Student: The binder covers an exposed strand of large ribosomal subunit protein uL23, along with a neighbouring helix, a hydrophobic loop and a basic patch.

The target sequence is: MSGSINKDPRDVIIAPVVSEKSYGLIDEGKYTFLVDPRSNKSEIKQAVERIFNVDVASVNTLNRSGKRRRTRFGWGQRKSTKRAIVTLKDGTIDIFGGPLA

The starting minibinder is: EEPLIYLDFPRPTERALDIVLFVIRRTARGARRPRMRAEIERLGDGEWELEVRIRWIDADGRPRRMRGIINFARADRAEVRDFARALRRRVEQ

A model of the two together, with the target as the first chain:
């Protein structure tokens, strides 16, 4: 049995990410999300299309190696993060009032 | 249950403040009586997390909430505290 499963789209797409770079990309139809590190581009595309009812033209992923992080618990947030830049074929995503809630 | 947005910046600059304010104002468009609470946590040497929780009354009179997680890669506690205070003042004015 492979480790691949049908993932809930809301487990794949965790939250939108806003930075100086990603904020500027919105005008180009490009949207940045924090995603499950174990997801692939196909899963991310499908999740975005299902959550937002859009057609995705491409997905580019960026991995950030996990740095050691200290929380108030001293533990539990030391994992790699993965981000996806999603380009739409048409339409827009309202990341500020959308269905990720 | 509440909307969650991640925001990443190298430093707590005025540009970062402007972007965070834009995000909040778009999320809480038409907000009445907005209130913000903030928590600051050190993540590592120079790395900080500012968690903000914002409550408001929408145009229909319903209570709404959002969460923002703002990470700074290079700051000290005073800079993050000052950023949080400036943000709160702008949100609640």
């Amino acid at each position: 049995m492979s480790g691949s499963i049908n993932k809930d789209p809301r487990d794949v797409i965790i939250a939108p990410v806003v930075s100086e770079k990603s904020y500027g990309l919105i005008d180009e139809g490009k949207y940045t999300f924090l995603v499950d590190p174990r997801s692939n581009k196909s899963e991310i595309k499908q999740a975005v299309e299902r959550i937002f009812n859009v057609d995705v033209a491409s997905v580019n992923t960026l991995n950030r190696s996990g740095k050691r992080r200290r929380t108030r618990f001293g533990w539990g947030q030391r994992k790699s993060t993965k981000r996806a830049i999603v380009t739409l074929k048409d339409g827009t995503i309202d990341i500020f009032g959308g269905p990720l809630a | 249950e509440e909307p969650l947005i991640y925001l990443d910046f190298p430093r707590p600059t005025e540009r970062a403040l402007d972007i965070v304010l834009f995000v909040i104002r778009r999320t809480a468009r038409g907000a009445r009586r907005p209130r913000m609470r903030a928590e600051i946590e050190r993540l590592g040497d120079g790395e900080w997390e500012l968690e903000v929780r914002i409550r408001w009354i929408d145009a229909d009179g319903r209570p709404r909430r959002m969460r923002g997680i703002i990470n700074f890669a290079r700051a000290d506690r005073a800079e993050v505290r000052d950023f949080a205070r400036a943000l709160r003042r702008r949100v609640e004015q």

How do they meet?

Tutor: The binder's first strand pairs with the target's backbone at Pro16 and Val18, while its first helix lies against the target's Glu20, Tyr23 and Phe96. All structures and binding effects here are computed, with nothing measured.

Student: What does changing the binder's valine 23 to leucine do?

Tutor: This helix valine rests against the target's Val18 and Phe96. The candidate is expected to be a much weaker binder than the start. No reliable pose emerges, but leucine may be too large here.

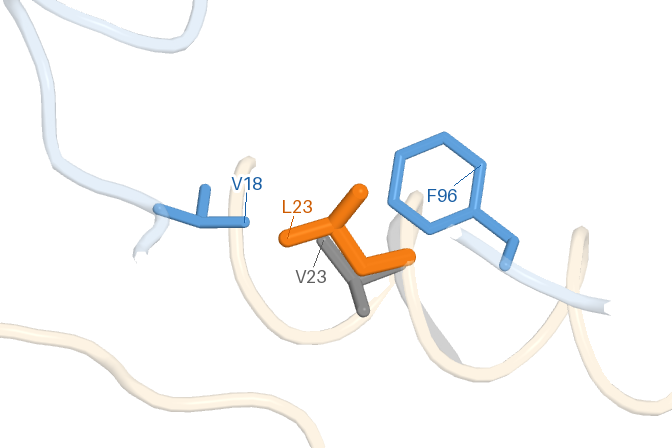
Valine 23 to leucine is overlaid on the earlier pose near target Val18 and Phe96, with the old side chain gray, the new orange and target residues blue. Here and below, any dashes link polar atoms that lie close in one sampled model; the description keeps to bonds found in a majority of the models.

Student: And isoleucine 5 to phenylalanine?

Tutor: Ile5, on the pairing strand, touches the target's Pro16. This is a much poorer predicted binder than the start. Its placement is uncertain, so crowding by the ring is only a guess.

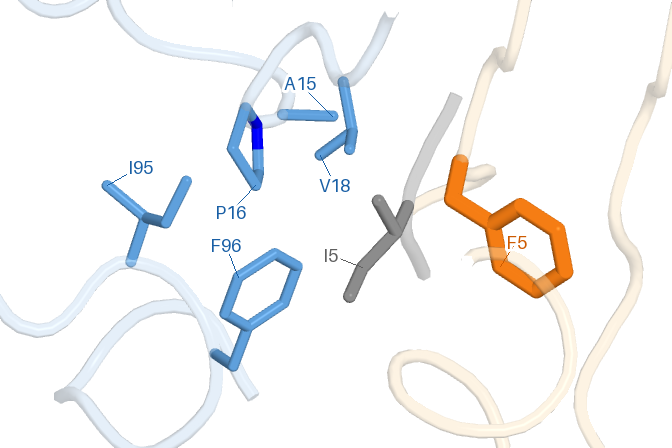
Isoleucine 5 to phenylalanine is shown with target Pro16, Val18, Ile95 and Phe96.

Student: What about phenylalanine 9 to tyrosine?

Tutor: Further along that strand, Phe9 meets the target's Ser19 and Glu20. A much weaker binder than the start is expected. There is no dependable pose; perhaps the added hydroxyl finds no room.

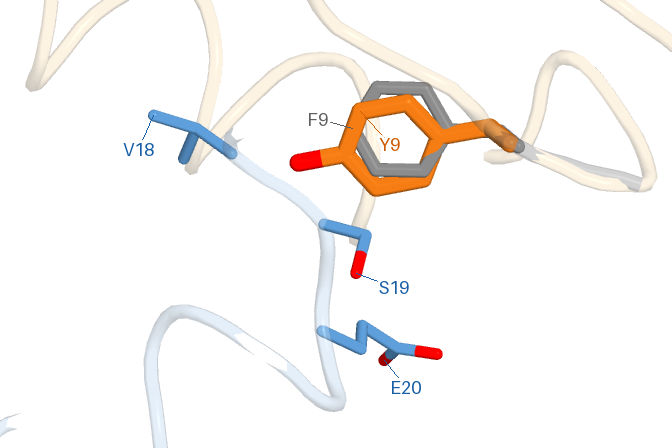
Phenylalanine 9 to tyrosine appears beside target Val18, Ser19 and Glu20.

Student: Suppose we combine isoleucine 19 to threonine with leucine 43 to arginine?

Tutor: The helix's Ile19 contacts the target's Glu20 and Tyr23, while Leu43, on the second strand, grazes the target's Arg68 and Arg69. The pair makes a poorer predicted binder than the start, without a trustworthy pose. Lost hydrophobic contact or charge repulsion could be responsible.

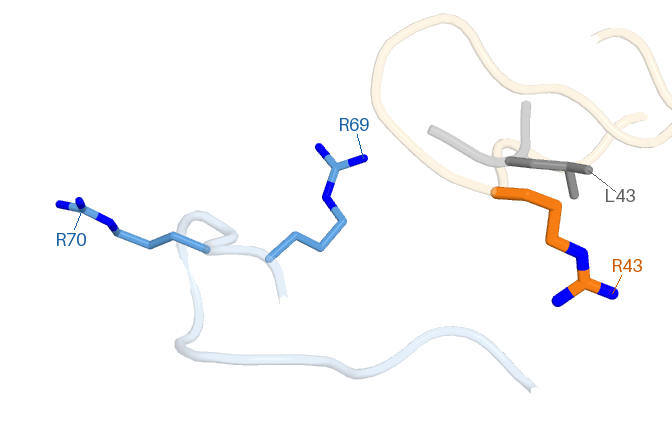
Leucine 43 to arginine is shown near target Arg69 and Arg70.

Student: How does glutamate 1 to histidine fare?

Tutor: This terminal residue only brushes the target's Ala101. The candidate is a better predicted binder and becomes the running best, so His1 stays. Histidine makes the same faint contact, which leaves the gain unexplained.

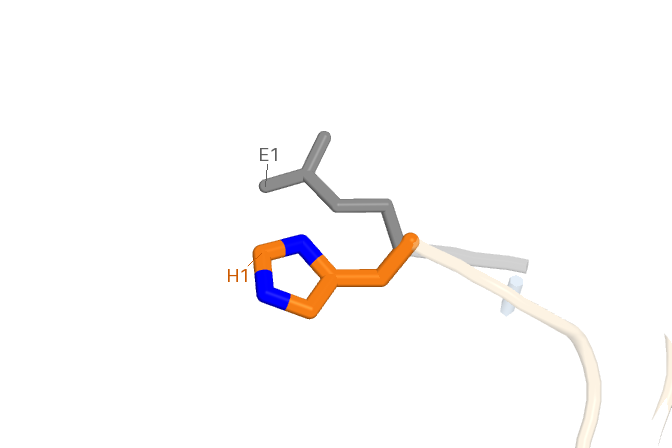
Glutamate 1 to histidine is shown with no target residue close enough to draw.

Student: What about leucine 4 to phenylalanine with phenylalanine 22 to valine?

Tutor: The strand's Leu4 touches target Ala15, and the helix's Phe22 touches target Tyr23 and Phe96. This is expected to be a weaker binder than the running best. Phe4 keeps its contact, but Val22 reaches only Tyr23, the pose shifts, and binder Tyr6 leaves target Ala15 and Leu34. Either substitution might cause that slippage.

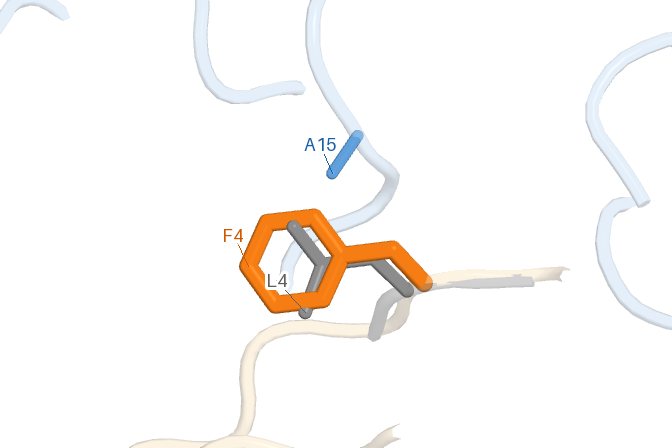
Leucine 4 to phenylalanine appears next to target Ala15.

Student: And isoleucine 5 to phenylalanine, now with His1 present?

Tutor: Here Ile5 contacts the target's Pro16 and Phe96. The result is a poorer predicted binder. The ring keeps both and adds target Ile95, so extra contact need not mean a better fit.

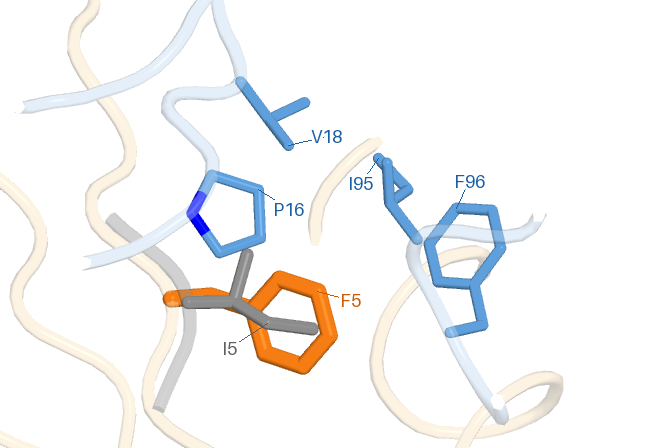
Isoleucine 5 to phenylalanine is drawn among target Pro16, Val18, Ile95 and Phe96.

Student: What follows from leucine 4 to tryptophan plus leucine 43 to aspartate?

Tutor: Leu4 rests on target Ala15, and Leu43 skims target Arg69 and Arg78. A much weaker binder is expected. Trp4 still touches Ala15, Asp43 has no lasting partner, and binder Arg26 gains a salt bridge to target Asp94. Binder Tyr6 loses Ala15, possibly crowded by tryptophan, though the substitutions' effects cannot be separated.

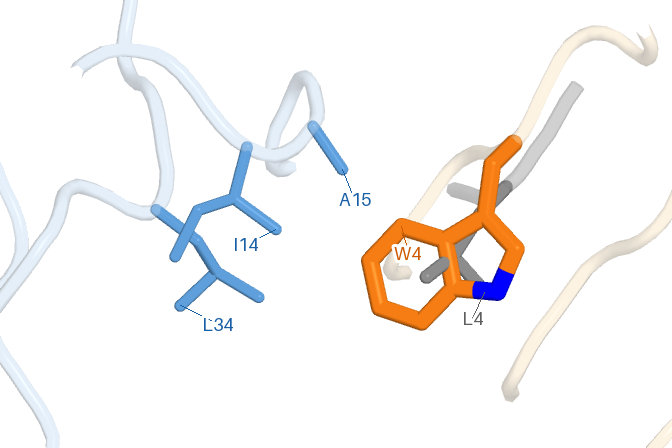
Leucine 4 to tryptophan is shown with target Ile14, Ala15 and Leu34.

Student: And phenylalanine 22 to aspartate?

Tutor: That ring lies against the target's Tyr23 and Phe96. This candidate is expected to be a stronger binder, and Asp22 joins His1 in the running best. Aspartate gives up Phe96 but still touches Tyr23 and now hydrogen bonds to it, which may outweigh the lost packing.

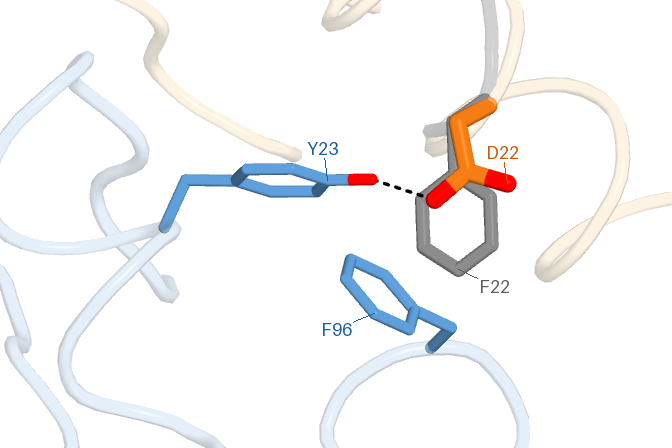
Phenylalanine 22 to aspartate appears beside target Tyr23 and Phe96.

Student: What about proline 3 to tyrosine with arginine 42 to tyrosine?

Tutor: Pro3, early in the first strand, touches target Ala101; Arg42, on the second, has no stable target contact. Together the substitutions give a better predicted binder, and both are carried forward. Tyr3 lies against target Ile95, Phe96, Leu100 and Ala101 and hydrogen bonds to the Ile95 backbone, while binder Ile5 gains target Val18. Tyr42 stays unengaged, so Tyr3 filling the hydrophobic loop is a plausible explanation, though no candidate isolates it.

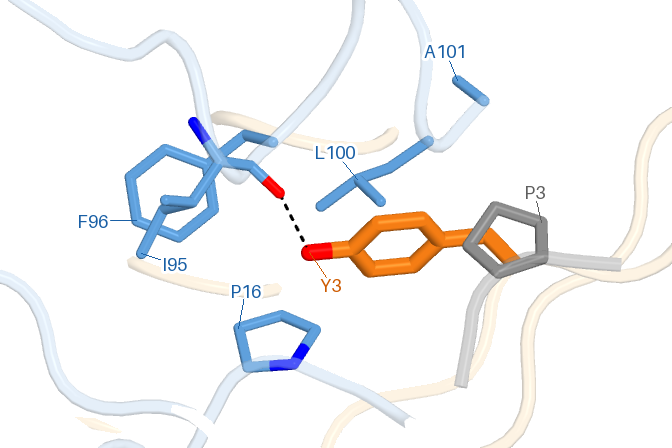
Proline 3 to tyrosine is drawn with target Ile95, Phe96, Leu100 and Ala101.

Student: How does isoleucine 5 to phenylalanine behave in this setting?

Tutor: Ile5 now touches the target's Pro16 and Val18. The candidate is a comparable predicted binder, so the running best keeps isoleucine. Phe5 contacts target Pro16, Ile95 and Phe96, but binder Tyr3 loses its hydrogen bond and its contacts with target Phe96 and Leu100. The two rings may compete for one loop.

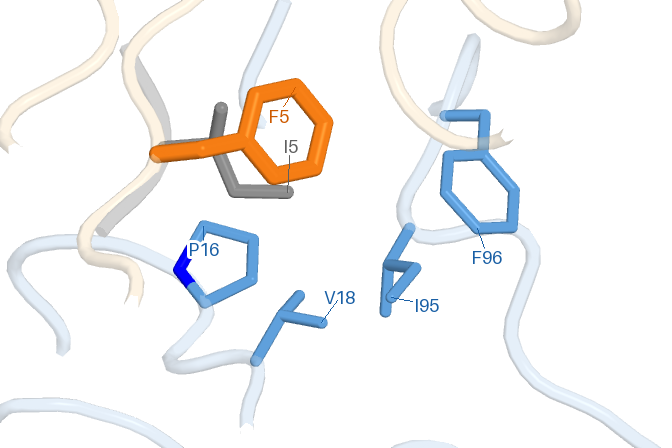
Isoleucine 5 to phenylalanine appears with target Pro16, Val18, Ile95 and Phe96.

Student: And phenylalanine 9 to glycine?

Tutor: That removes the ring lying on target Ser19 and Glu20. A much poorer predicted binder results, with no credible placement. Glycine offers no side chain to pack and may also loosen the strand.

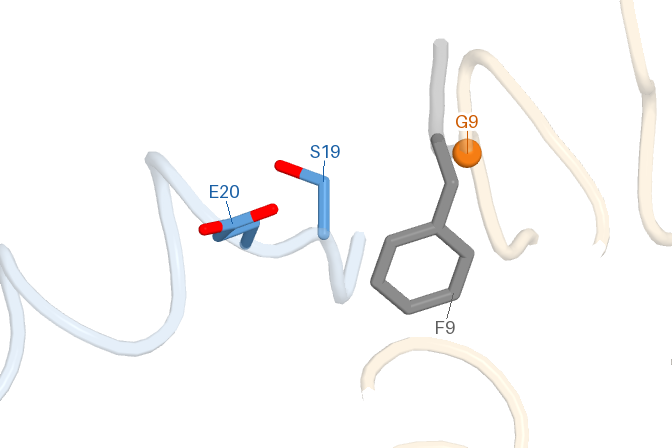
Phenylalanine 9 to glycine is shown beside target Ser19 and Glu20.

Student: What does aspartate 22 to asparagine do?

Tutor: Asp22 touches and hydrogen bonds to target Tyr23. The amide version is expected to be a weaker binder. Both interactions persist, so contacts don't explain it; a charged carboxylate may accept the hydrogen bond better.

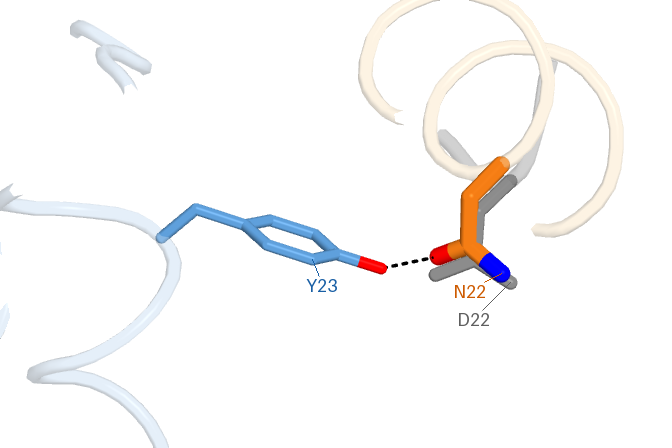
Aspartate 22 to asparagine appears next to target Tyr23.

Student: And isoleucine 19 to methionine with aspartate 22 to phenylalanine?

Tutor: Ile19 touches target Glu20 and Tyr23, and Asp22 bonds to that tyrosine. This is expected to be about as strong a binder, and the running best stands. Met19 reaches target Val18, Ser19 and Glu20, Phe22 contacts target Tyr23 and Phe96, and binder Phe9 loses Glu20. New packing may offset the missing hydrogen bond.

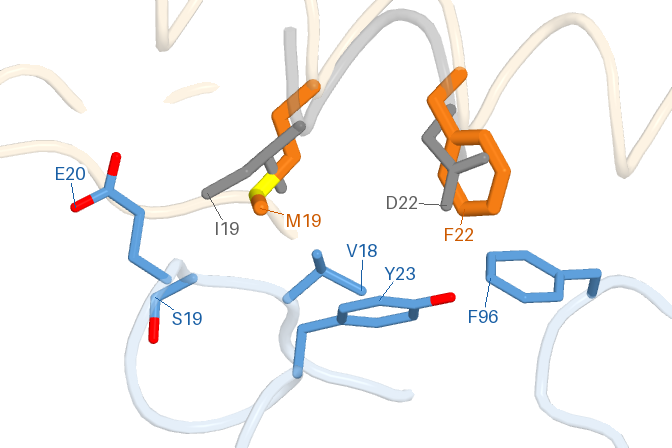
Isoleucine 19 to methionine and aspartate 22 to phenylalanine are shown with target Val18, Ser19, Glu20, Tyr23 and Phe96.

Student: What about phenylalanine 9 to alanine?

Tutor: Phe9 covers target Ser19 and Glu20, and trimming it gives a much poorer predicted binder. Ala9 holds no lasting contact, binder Ile5 loses target Val18, and binder Ile19 loses target Tyr23. The binder's Arg15 gains a salt bridge to Glu20 and its Arg26 a hydrogen bond to Tyr23, apparently without compensating. The ring seems to seat both strand and helix.

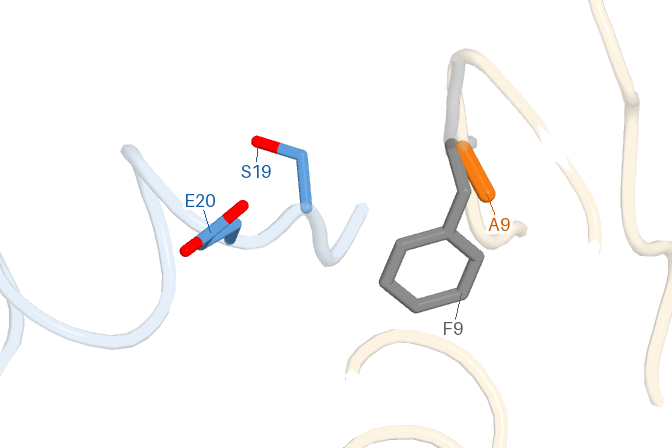
Phenylalanine 9 to alanine is drawn beside target Ser19 and Glu20.

Student: How does aspartate 8 to leucine fare?

Tutor: Asp8 pairs through its backbone with target Val18 and forms a salt bridge with target Arg83. The candidate is a similar predicted binder, so Asp8 stays. Leucine keeps the backbone bond and leans on target Val17 and Arg83, perhaps replacing charge attraction with packing.

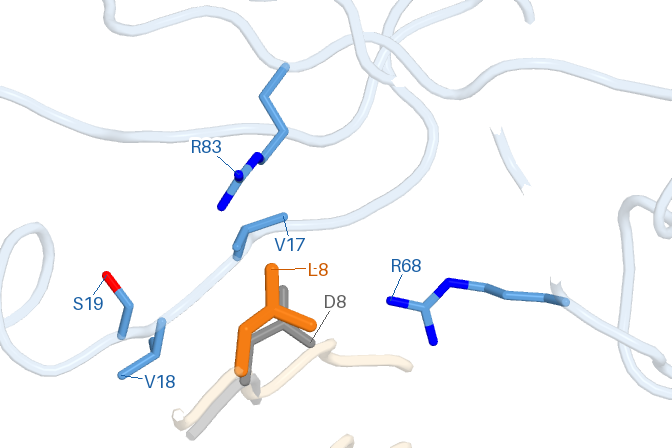
Aspartate 8 to leucine appears near target Val17, Val18 and Arg83.

Student: And tyrosine 6 to alanine?

Tutor: Tyr6 lies across target Ala15, Val17 and Leu34, with backbone bonds to target Pro16 and Val18. A much weaker binder is expected. Alanine retains those bonds but touches only Val17 with its side chain, and binder Ile5 loses Val18. Strand pairing alone seems insufficient.

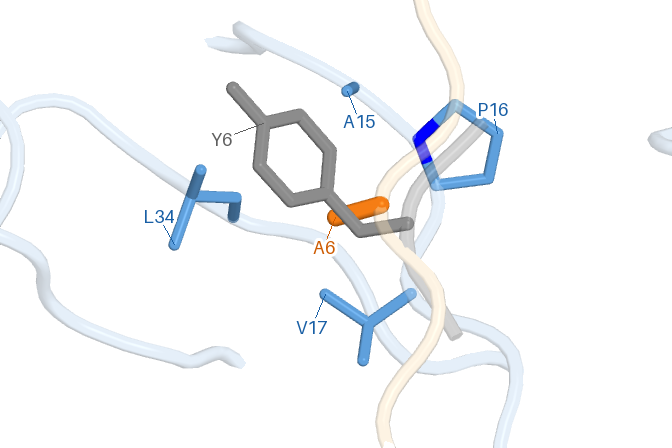
Tyrosine 6 to alanine is shown with target Ala15, Pro16, Val17 and Leu34.

Student: What about aspartate 22 to tyrosine with valine 23 to histidine?

Tutor: Asp22 bonds to the target's Tyr23, and the binder's Val23 meets target Val18 and Phe96. This is a much poorer predicted binder. Tyr22 disengages, while His23 keeps valine's partners and bonds to target Tyr23. The pose shifts: binder Glu41 and Glu49 gain salt bridges to target Arg78, but binder Tyr6 loses target Ala15 and Leu34, and binder Phe9 loses target Glu20. Added bulk at either position may unseat these rings.

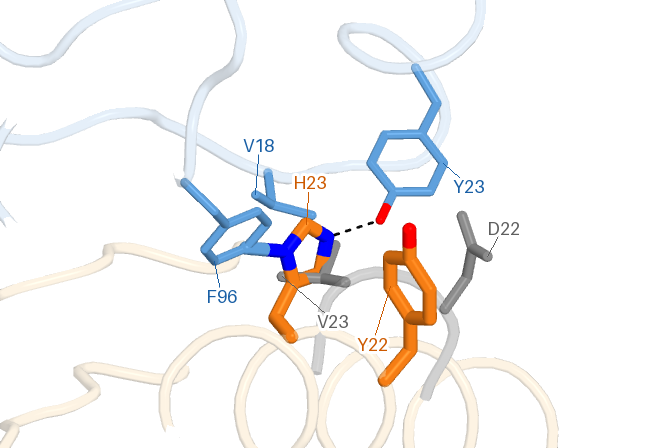
Aspartate 22 to tyrosine and valine 23 to histidine appear with target Val18, Tyr23 and Phe96.

Student: And aspartate 8 to arginine?

Tutor: Asp8 has its backbone bond to target Val18 and its salt bridge to target Arg83. Reversing the charge is expected to give a weaker binder. The backbone bond survives, but Arg8 sits near target Arg64 and Arg83, which probably repel it.

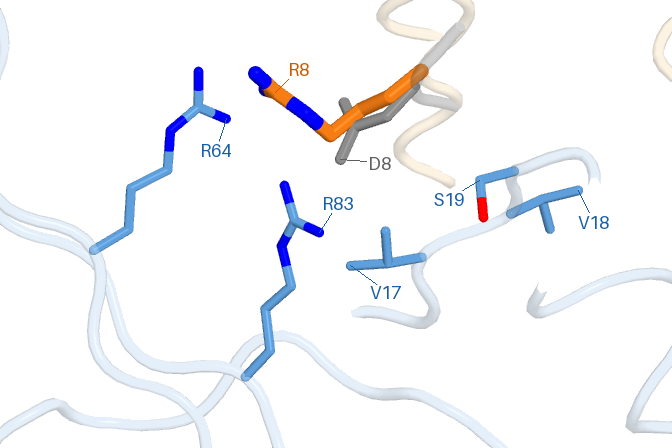
Aspartate 8 to arginine is drawn near target Val18, Arg64 and Arg83.

Student: Which candidate is best overall?

Tutor: The one combining glutamate 1 to histidine, proline 3 to tyrosine, phenylalanine 22 to aspartate and arginine 42 to tyrosine. It is a much better predicted binder than the start, with a confidently modelled interface.

Its sequence is: HEYLIYLDFPRPTERALDIVLDVIRRTARGARRPRMRAEIEYLGDGEWELEVRIRWIDADGRPRRMRGIINFARADRAEVRDFARALRRRVEQ

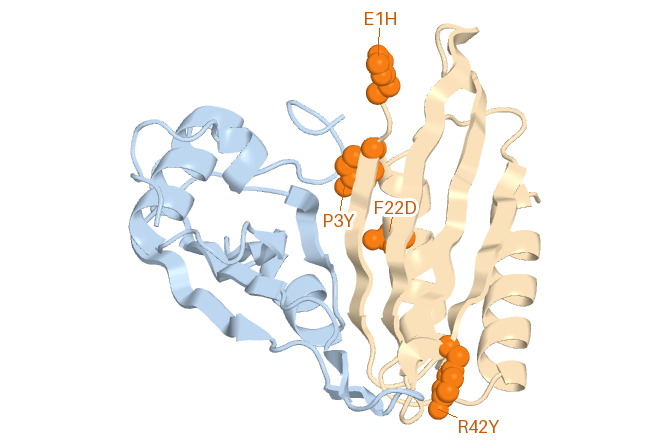
The whole final complex shows the target in pale blue, the binder in pale orange and side chains that differ from the start as orange spheres.

Student: What does this target want from a binder?

Tutor: The predictions favor a strand paired with the target's Pro16 and Val18, carrying Tyr6 over a hydrophobic patch and Phe9 against target Ser19 and Glu20. They favor Asp22 bonded to target Tyr23 and a compact Val23 against target Val18 and Phe96. Binder Tyr3 appears to suit the hydrophobic loop, though it comes paired with Tyr42, and His1 helps for unclear reasons. Binder position 8 accepts aspartate or leucine.

On the binder, the predictions argue against shrinking Tyr6 or Phe9, adding a hydroxyl to Phe9, enlarging Val23, or placing a positive charge at position 8 beside the target's arginines. Isoleucine is the safer choice at position 5, where phenylalanine at best breaks even.